# Substitutions in an antibody Fv against a helix-hairpin-helix protein

The binder, an antibody Fv, covered two helical stretches and their adjoining loops on the target, a helix-hairpin-helix DNA-binding motif class 1 domain-containing protein. This surface combined a tyrosine and a methionine with lysines and acidic residues. All structures and outcomes here were computed, so real binding may differ.

Target sequence: MKKLKYSILAAAFCMLPVTLTYANVDTSAITQQVKQAALNINTADVSQLSKLPGIGKKKAQAIIDYREAKGNFTSLEDLKMVKGIGKKLAAKLEGKVSF

Starting Fv: VH: EVQLVQSGAEVKKPGESLKISCKGSGYDSDYYFIGWVRQMPGKGLEWMGYIAHFNGFARYSEKFKVQVTISADKSISTAYLQWSSLKASDTAMYYCARELITKKYWGAMDVWGQGTLVTVSS VL: DIVMTQTPLSLSVTPGQPASISCRSSQSLLNSNGRNRLHWYLQKPGQSPQLLIYEASKRASGVPDRFSGSGSGTDFTLKISRVEAEDVGVYYCMQTYSFPTTFGQGTKVEIK

HC and LC mark the binder's heavy and light chains, each numbered sequentially, and residues without a prefix belong to the target. Each mutant was built on and compared with the template, the best design up to that point.

## HC F57L

When edited by HC F57L, the binder was predicted to bind about as strongly. HC Phe57 had rested against Glu77, Asp78, Lys80 and Met81, whereas the smaller leucine reached only Lys80. New contacts elsewhere, including HC Ile101 against Lys70, may have compensated. The template stayed unchanged.

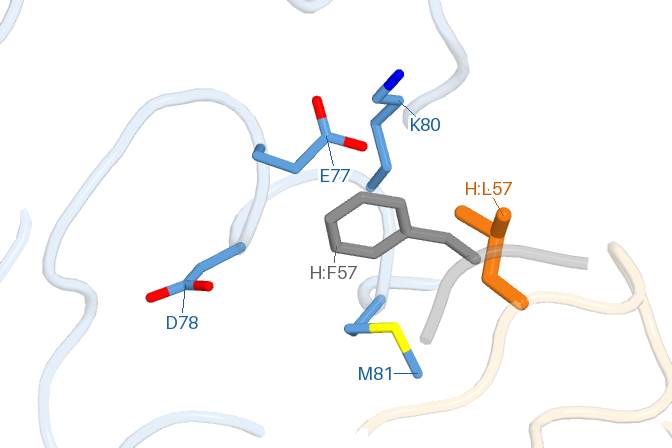
HC F57L beside Glu77, Asp78, Lys80 and Met81, with the old side chain gray, the new one orange and target residues blue. Only one of the repeated predictions is pictured each time, with dashes for its possible hydrogen bonds; the text goes by what most predictions agree on, which may be fewer bonds.

## LC R37K

When it came to LC R37K, modelled binding got better. Both side chains hydrogen-bonded to the Glu68 backbone, and lysine gave up arginine's packing against that residue, so the contacts did not explain the gain. This mutant became the template.

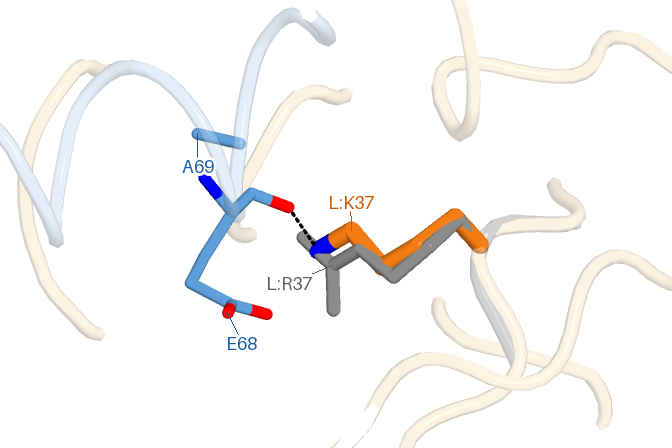
LC R37K beside Glu68 and Ala69.

## LC N33Y

With LC N33Y introduced, predicted affinity held steady. In CDR-L1, asparagine had only grazed Glu68, while tyrosine lay against it. Extra aromatic contact with this acidic residue apparently added little, and the substitution was not kept.

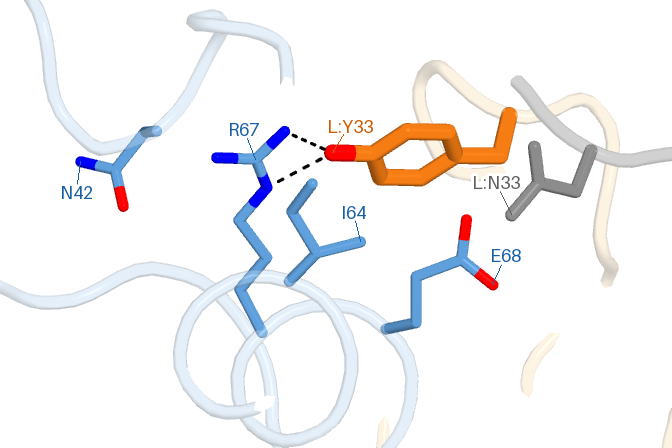
LC N33Y near Asn42, Ile64, Arg67 and Glu68.

## HC F57L/E99I/L100G

Edited by HC F57L/E99I/L100G, the binder was expected to bind far less strongly, and it could not be placed reliably. In CDR-H3, HC Glu99 had formed a salt bridge with Lys70, which isoleucine cannot make. HC Leu100 had made little contact, but glycine could have loosened the loop. Since HC F57L alone had been tolerated, suspicion fell on those two changes.

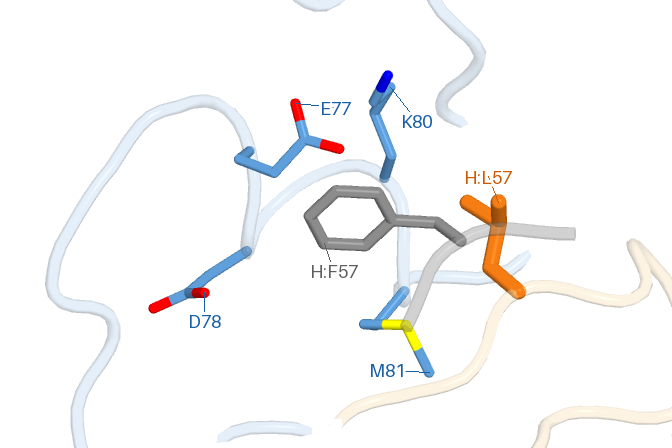
HC F57L with Glu77, Asp78, Lys80 and Met81.

## HC Y31N/A52G and LC Y97P

For HC Y31N/A52G with LC Y97P, computed binding got worse. HC Asn31 gained a hydrogen bond to Lys83, but HC Gly52 lacked the methyl group that had packed against Met81. LC Pro97, like the tyrosine before it, only skimmed the target. Hydrogen bonds from HC Gly107 to Lys70 and LC Lys37 to Glu68 disappeared, while LC Ser32 gained bonds to Glu68. No single substitution could be blamed.

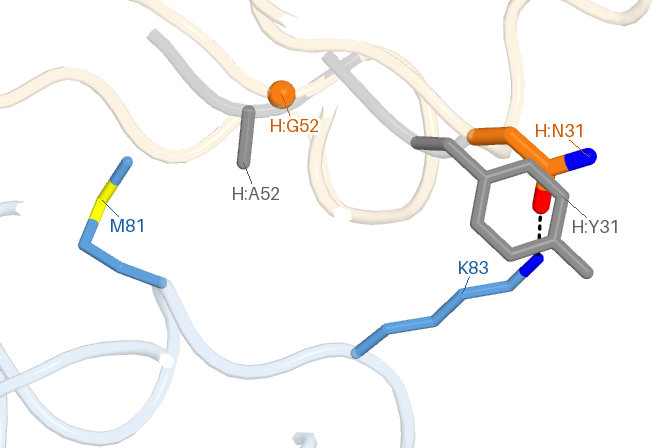
HC Y31N/A52G beside Met81 and Lys83.

## LC K37I

With LC K37I in place, predicted affinity stayed about level. Isoleucine lost the hydrogen bond to the Glu68 backbone, while LC Asn31 and LC Ser32 formed new ones with that residue. Positive charge thus seemed dispensable here, and the earlier gain may have come from removing arginine. The template kept lysine.

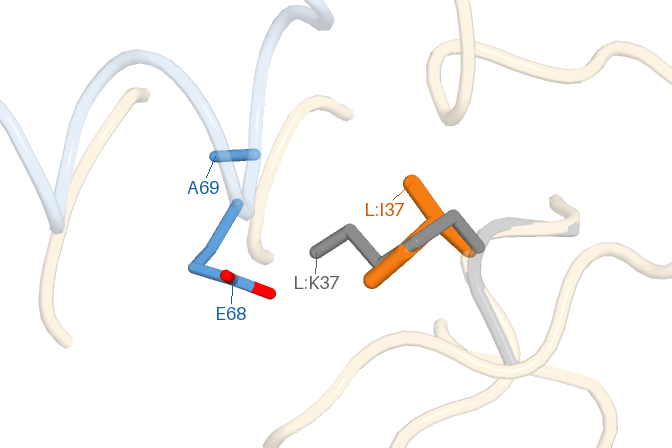
LC K37I beside Glu68 and Ala69.

## HC R59A

Once edited by HC R59A, the binder was predicted to bind far more weakly, with no dependable pose. HC Arg59, in CDR-H2, had formed a salt bridge with Asp78, hydrogen-bonded to Tyr66 and the Asn72 backbone, and leaned on Met81. Alanine offered neither the reach nor the charge, suggesting that this network anchored the interface.

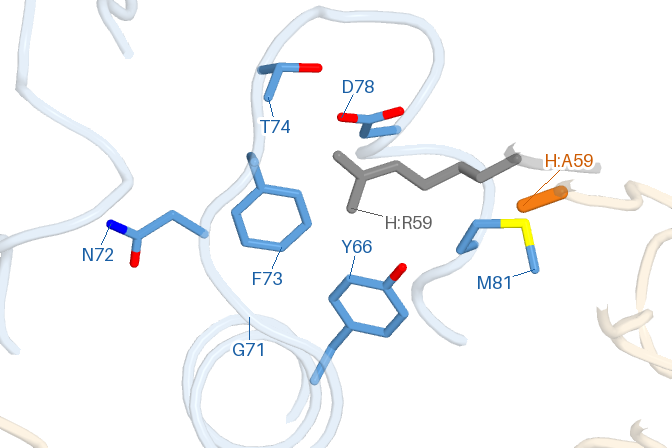
HC R59A among Tyr66, Asn72, Asp78 and Met81.

## HC F57L/E99I and LC S98A

As for HC F57L/E99I with LC S98A, modelled binding got much worse, and the binder's placement was uncertain. LC Ser98 had hydrogen-bonded to Asn72, and alanine lacked its hydroxyl. The charged partner of Lys70 was again removed, a plausible common cause, although HC E99I was not isolated.

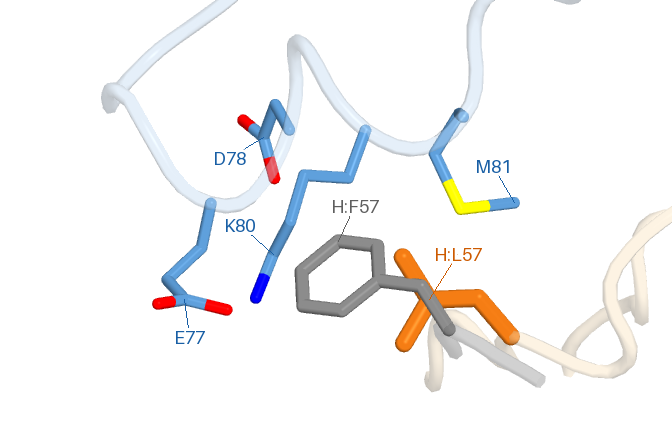
HC F57L near Glu77, Asp78, Lys80 and Met81.

## HC F33W/F54L/N55D

With HC F33W/F54L/N55D introduced, predicted affinity fell sharply, and no trustworthy complex emerged. HC Phe33 had nestled against Tyr66, Lys70 and Met81, and HC Phe54 against Met81, Val82 and Lys83. HC Asn55 had hydrogen-bonded to the Lys80 backbone. Crowding by tryptophan or loss of asparagine's hydrogen-bond donor could have been responsible, but the effects were inseparable.

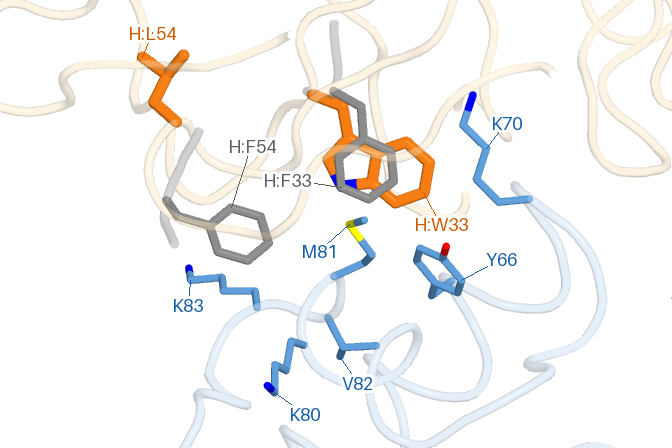
HC F33W/F54L beside Tyr66, Lys70, Met81, Val82 and Lys83.

## HC Y50R

When edited by HC Y50R, the binder was expected to bind much less strongly. HC Tyr50 had hydrogen-bonded to Tyr66 and packed against Tyr66, Lys70 and Met81. Arginine kept that bond and the Met81 contact but brought positive charge close to Lys70, and HC Arg59 lost its own bond to Tyr66. Repulsion and lost aromatic packing probably outweighed new LC backbone bonds to Gly71 and Asn72.

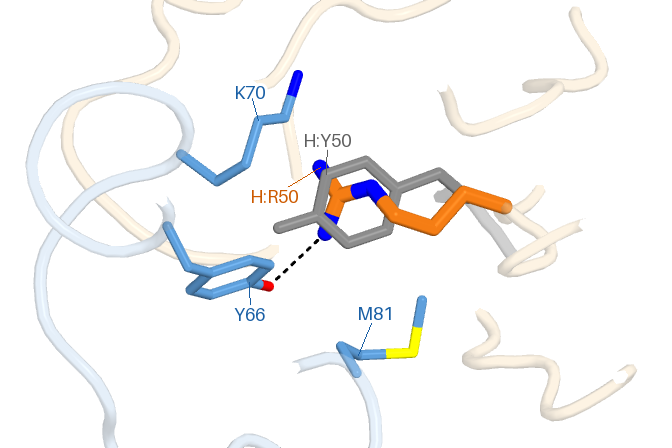
HC Y50R beside Tyr66, Lys70 and Met81.

## HC N55W/R59Y and LC N33E

When it came to HC N55W/R59Y with LC N33E, computed binding got far worse, leaving the pose unresolved. The mutant replaced the asparagine that had bonded to Lys80, removed the charged partner of Asp78, and put an acid near Glu68. Losing HC Arg59 may have sufficed, given the alanine result, though the other changes could have contributed.

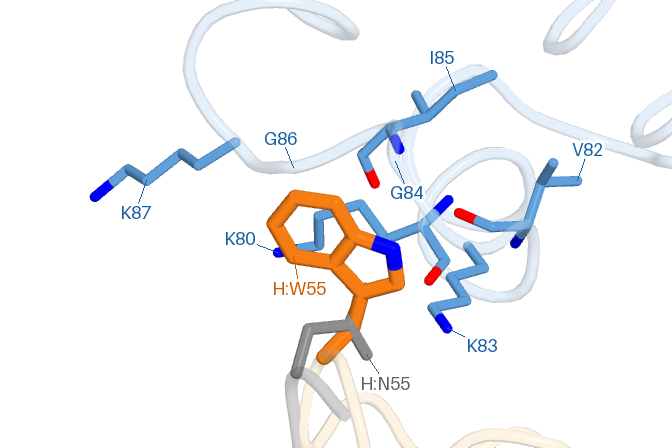
HC N55W, laid onto the earlier design's pose, near Lys80, Val82, Lys83 and Gly84.

## LC T96Y

With LC T96Y introduced, modelled affinity was about unchanged. Threonine in CDR-L3 had only brushed Ala69, Lys70 and Gly71. Tyrosine packed against Ala69, and LC Lys37 gained a salt bridge with Glu68. Losing the HC Ala52 contact with Met81 and the HC Gly107 bond to Lys70 perhaps cancelled these gains. The template kept threonine.

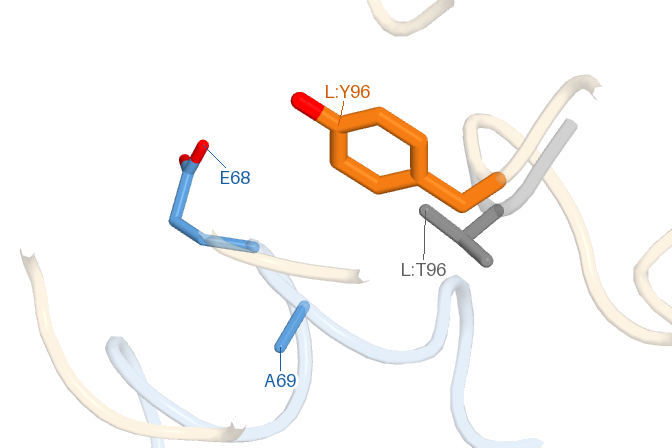
LC T96Y beside Glu68 and Ala69.

## HC F54D

Edited by HC F54D, the binder was predicted to bind more strongly. Aspartate gave up the ring's packing against Met81, Val82 and Lys83, while HC Tyr31 gained a hydrogen bond to the Met81 backbone. Negative charge may have suited this lysine-rich edge, although aspartate scarcely reached Lys83 and formed no salt bridge. This mutant became the template.

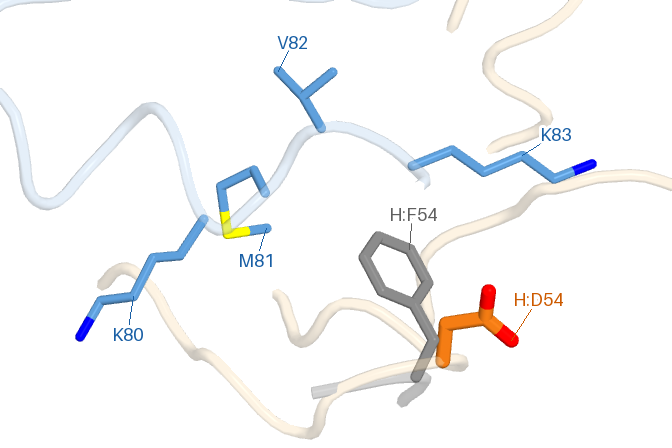
HC F54D beside Lys80, Met81, Val82 and Lys83.

## HC A52W/E99Y and LC F99D

For HC A52W/E99Y with LC F99D, predicted binding got far worse. HC Trp52 spread beyond Met81 to Lys80, Val82 and Lys83, while HC Phe57 and HC Arg59 lost some packing, possibly through crowding. HC Tyr99 touched Lys70 without the former salt bridge, and LC Asp99 remained as peripheral as the phenylalanine it replaced. Either HC substitution could have caused the decline.

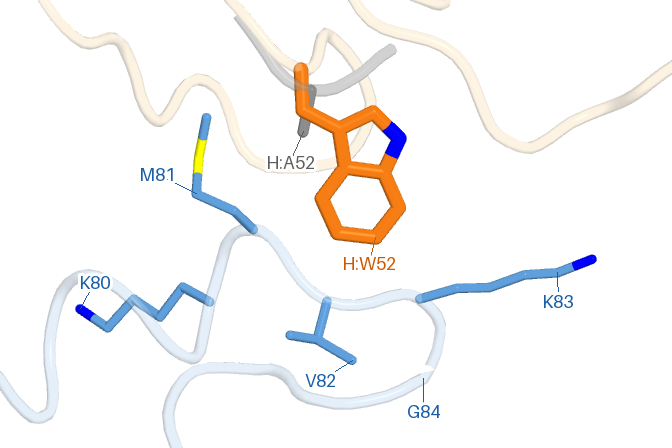
HC A52W beside Lys80, Met81, Val82 and Lys83.

## HC F57L/L100V/W106Q

With HC F57L/L100V/W106Q introduced, computed affinity rose. Where HC Trp106 had packed against Glu68, glutamine also reached Ala69 and hydrogen-bonded to the Asp65 backbone. HC Thr102 gained a bond to Asp65 too. HC Leu57 kept Lys80 and Met81 but released Glu77, HC Val100 hardly met Ala69, and HC Tyr31 lost its contacts from Met81 to Lys83. A better polar fit around Asp65 was plausible, though no substitution earned sole credit. All three were kept.

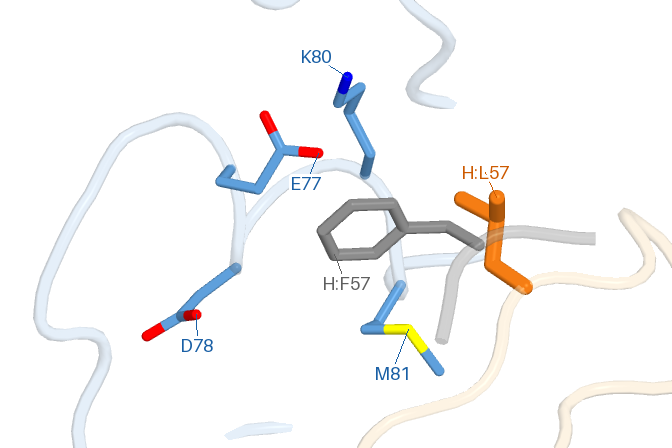
HC F57L alongside Glu77, Asp78, Lys80 and Met81.

## The combined design: HC F54D/F57L/L100V/W106Q and LC R37K

The best design overall had a confidently modelled interface and was predicted to bind far better than the starting Fv.

Final Fv: VH: EVQLVQSGAEVKKPGESLKISCKGSGYDSDYYFIGWVRQMPGKGLEWMGYIAHDNGLARYSEKFKVQVTISADKSISTAYLQWSSLKASDTAMYYCAREVITKKYQGAMDVWGQGTLVTVSS VL: DIVMTQTPLSLSVTPGQPASISCRSSQSLLNSNGRNKLHWYLQKPGQSPQLLIYEASKRASGVPDRFSGSGSGTDFTLKISRVEAEDVGVYYCMQTYSFPTTFGQGTKVEIK

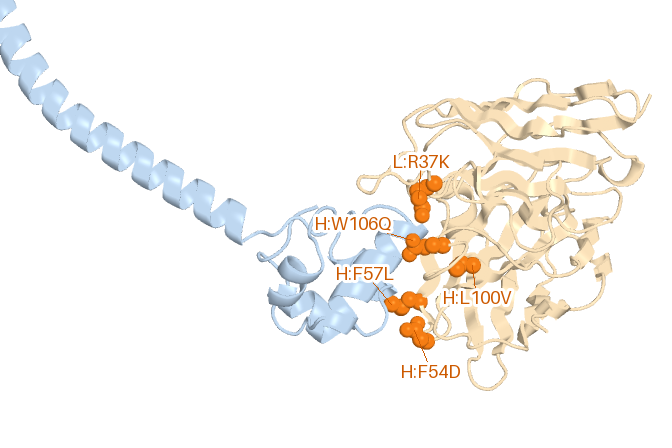
The whole final complex, with the target pale blue, the binder pale orange and side chains that differ from the start as orange spheres.

## What the predictions favored

The predictions favored an aromatic core flanked by complementary charges. HC Phe33 and HC Tyr50 covered Tyr66, Lys70 and Met81, while HC Arg59 paired with Asp78, HC Glu99 with Lys70 and HC Asp30 with Lys83. The amide of HC Asn55 held the Lys80 backbone. Single substitutions supported HC Tyr50 and HC Arg59 directly, whereas the others rested on combined mutants or contacts alone.

Around that core, the predictions preferred aspartate to phenylalanine at HC 54, accepted leucine or phenylalanine at HC 57 and lysine or isoleucine at LC 37, and favored a combination bringing HC Gln106 to Asp65. Added tyrosines at LC 33 or LC 96 offered no clear benefit. The changes to avoid were positive charge beside Lys70, loss of HC Arg59 and, less certainly, neutralizing HC Glu99 or replacing the small HC Ala52 with glycine or tryptophan.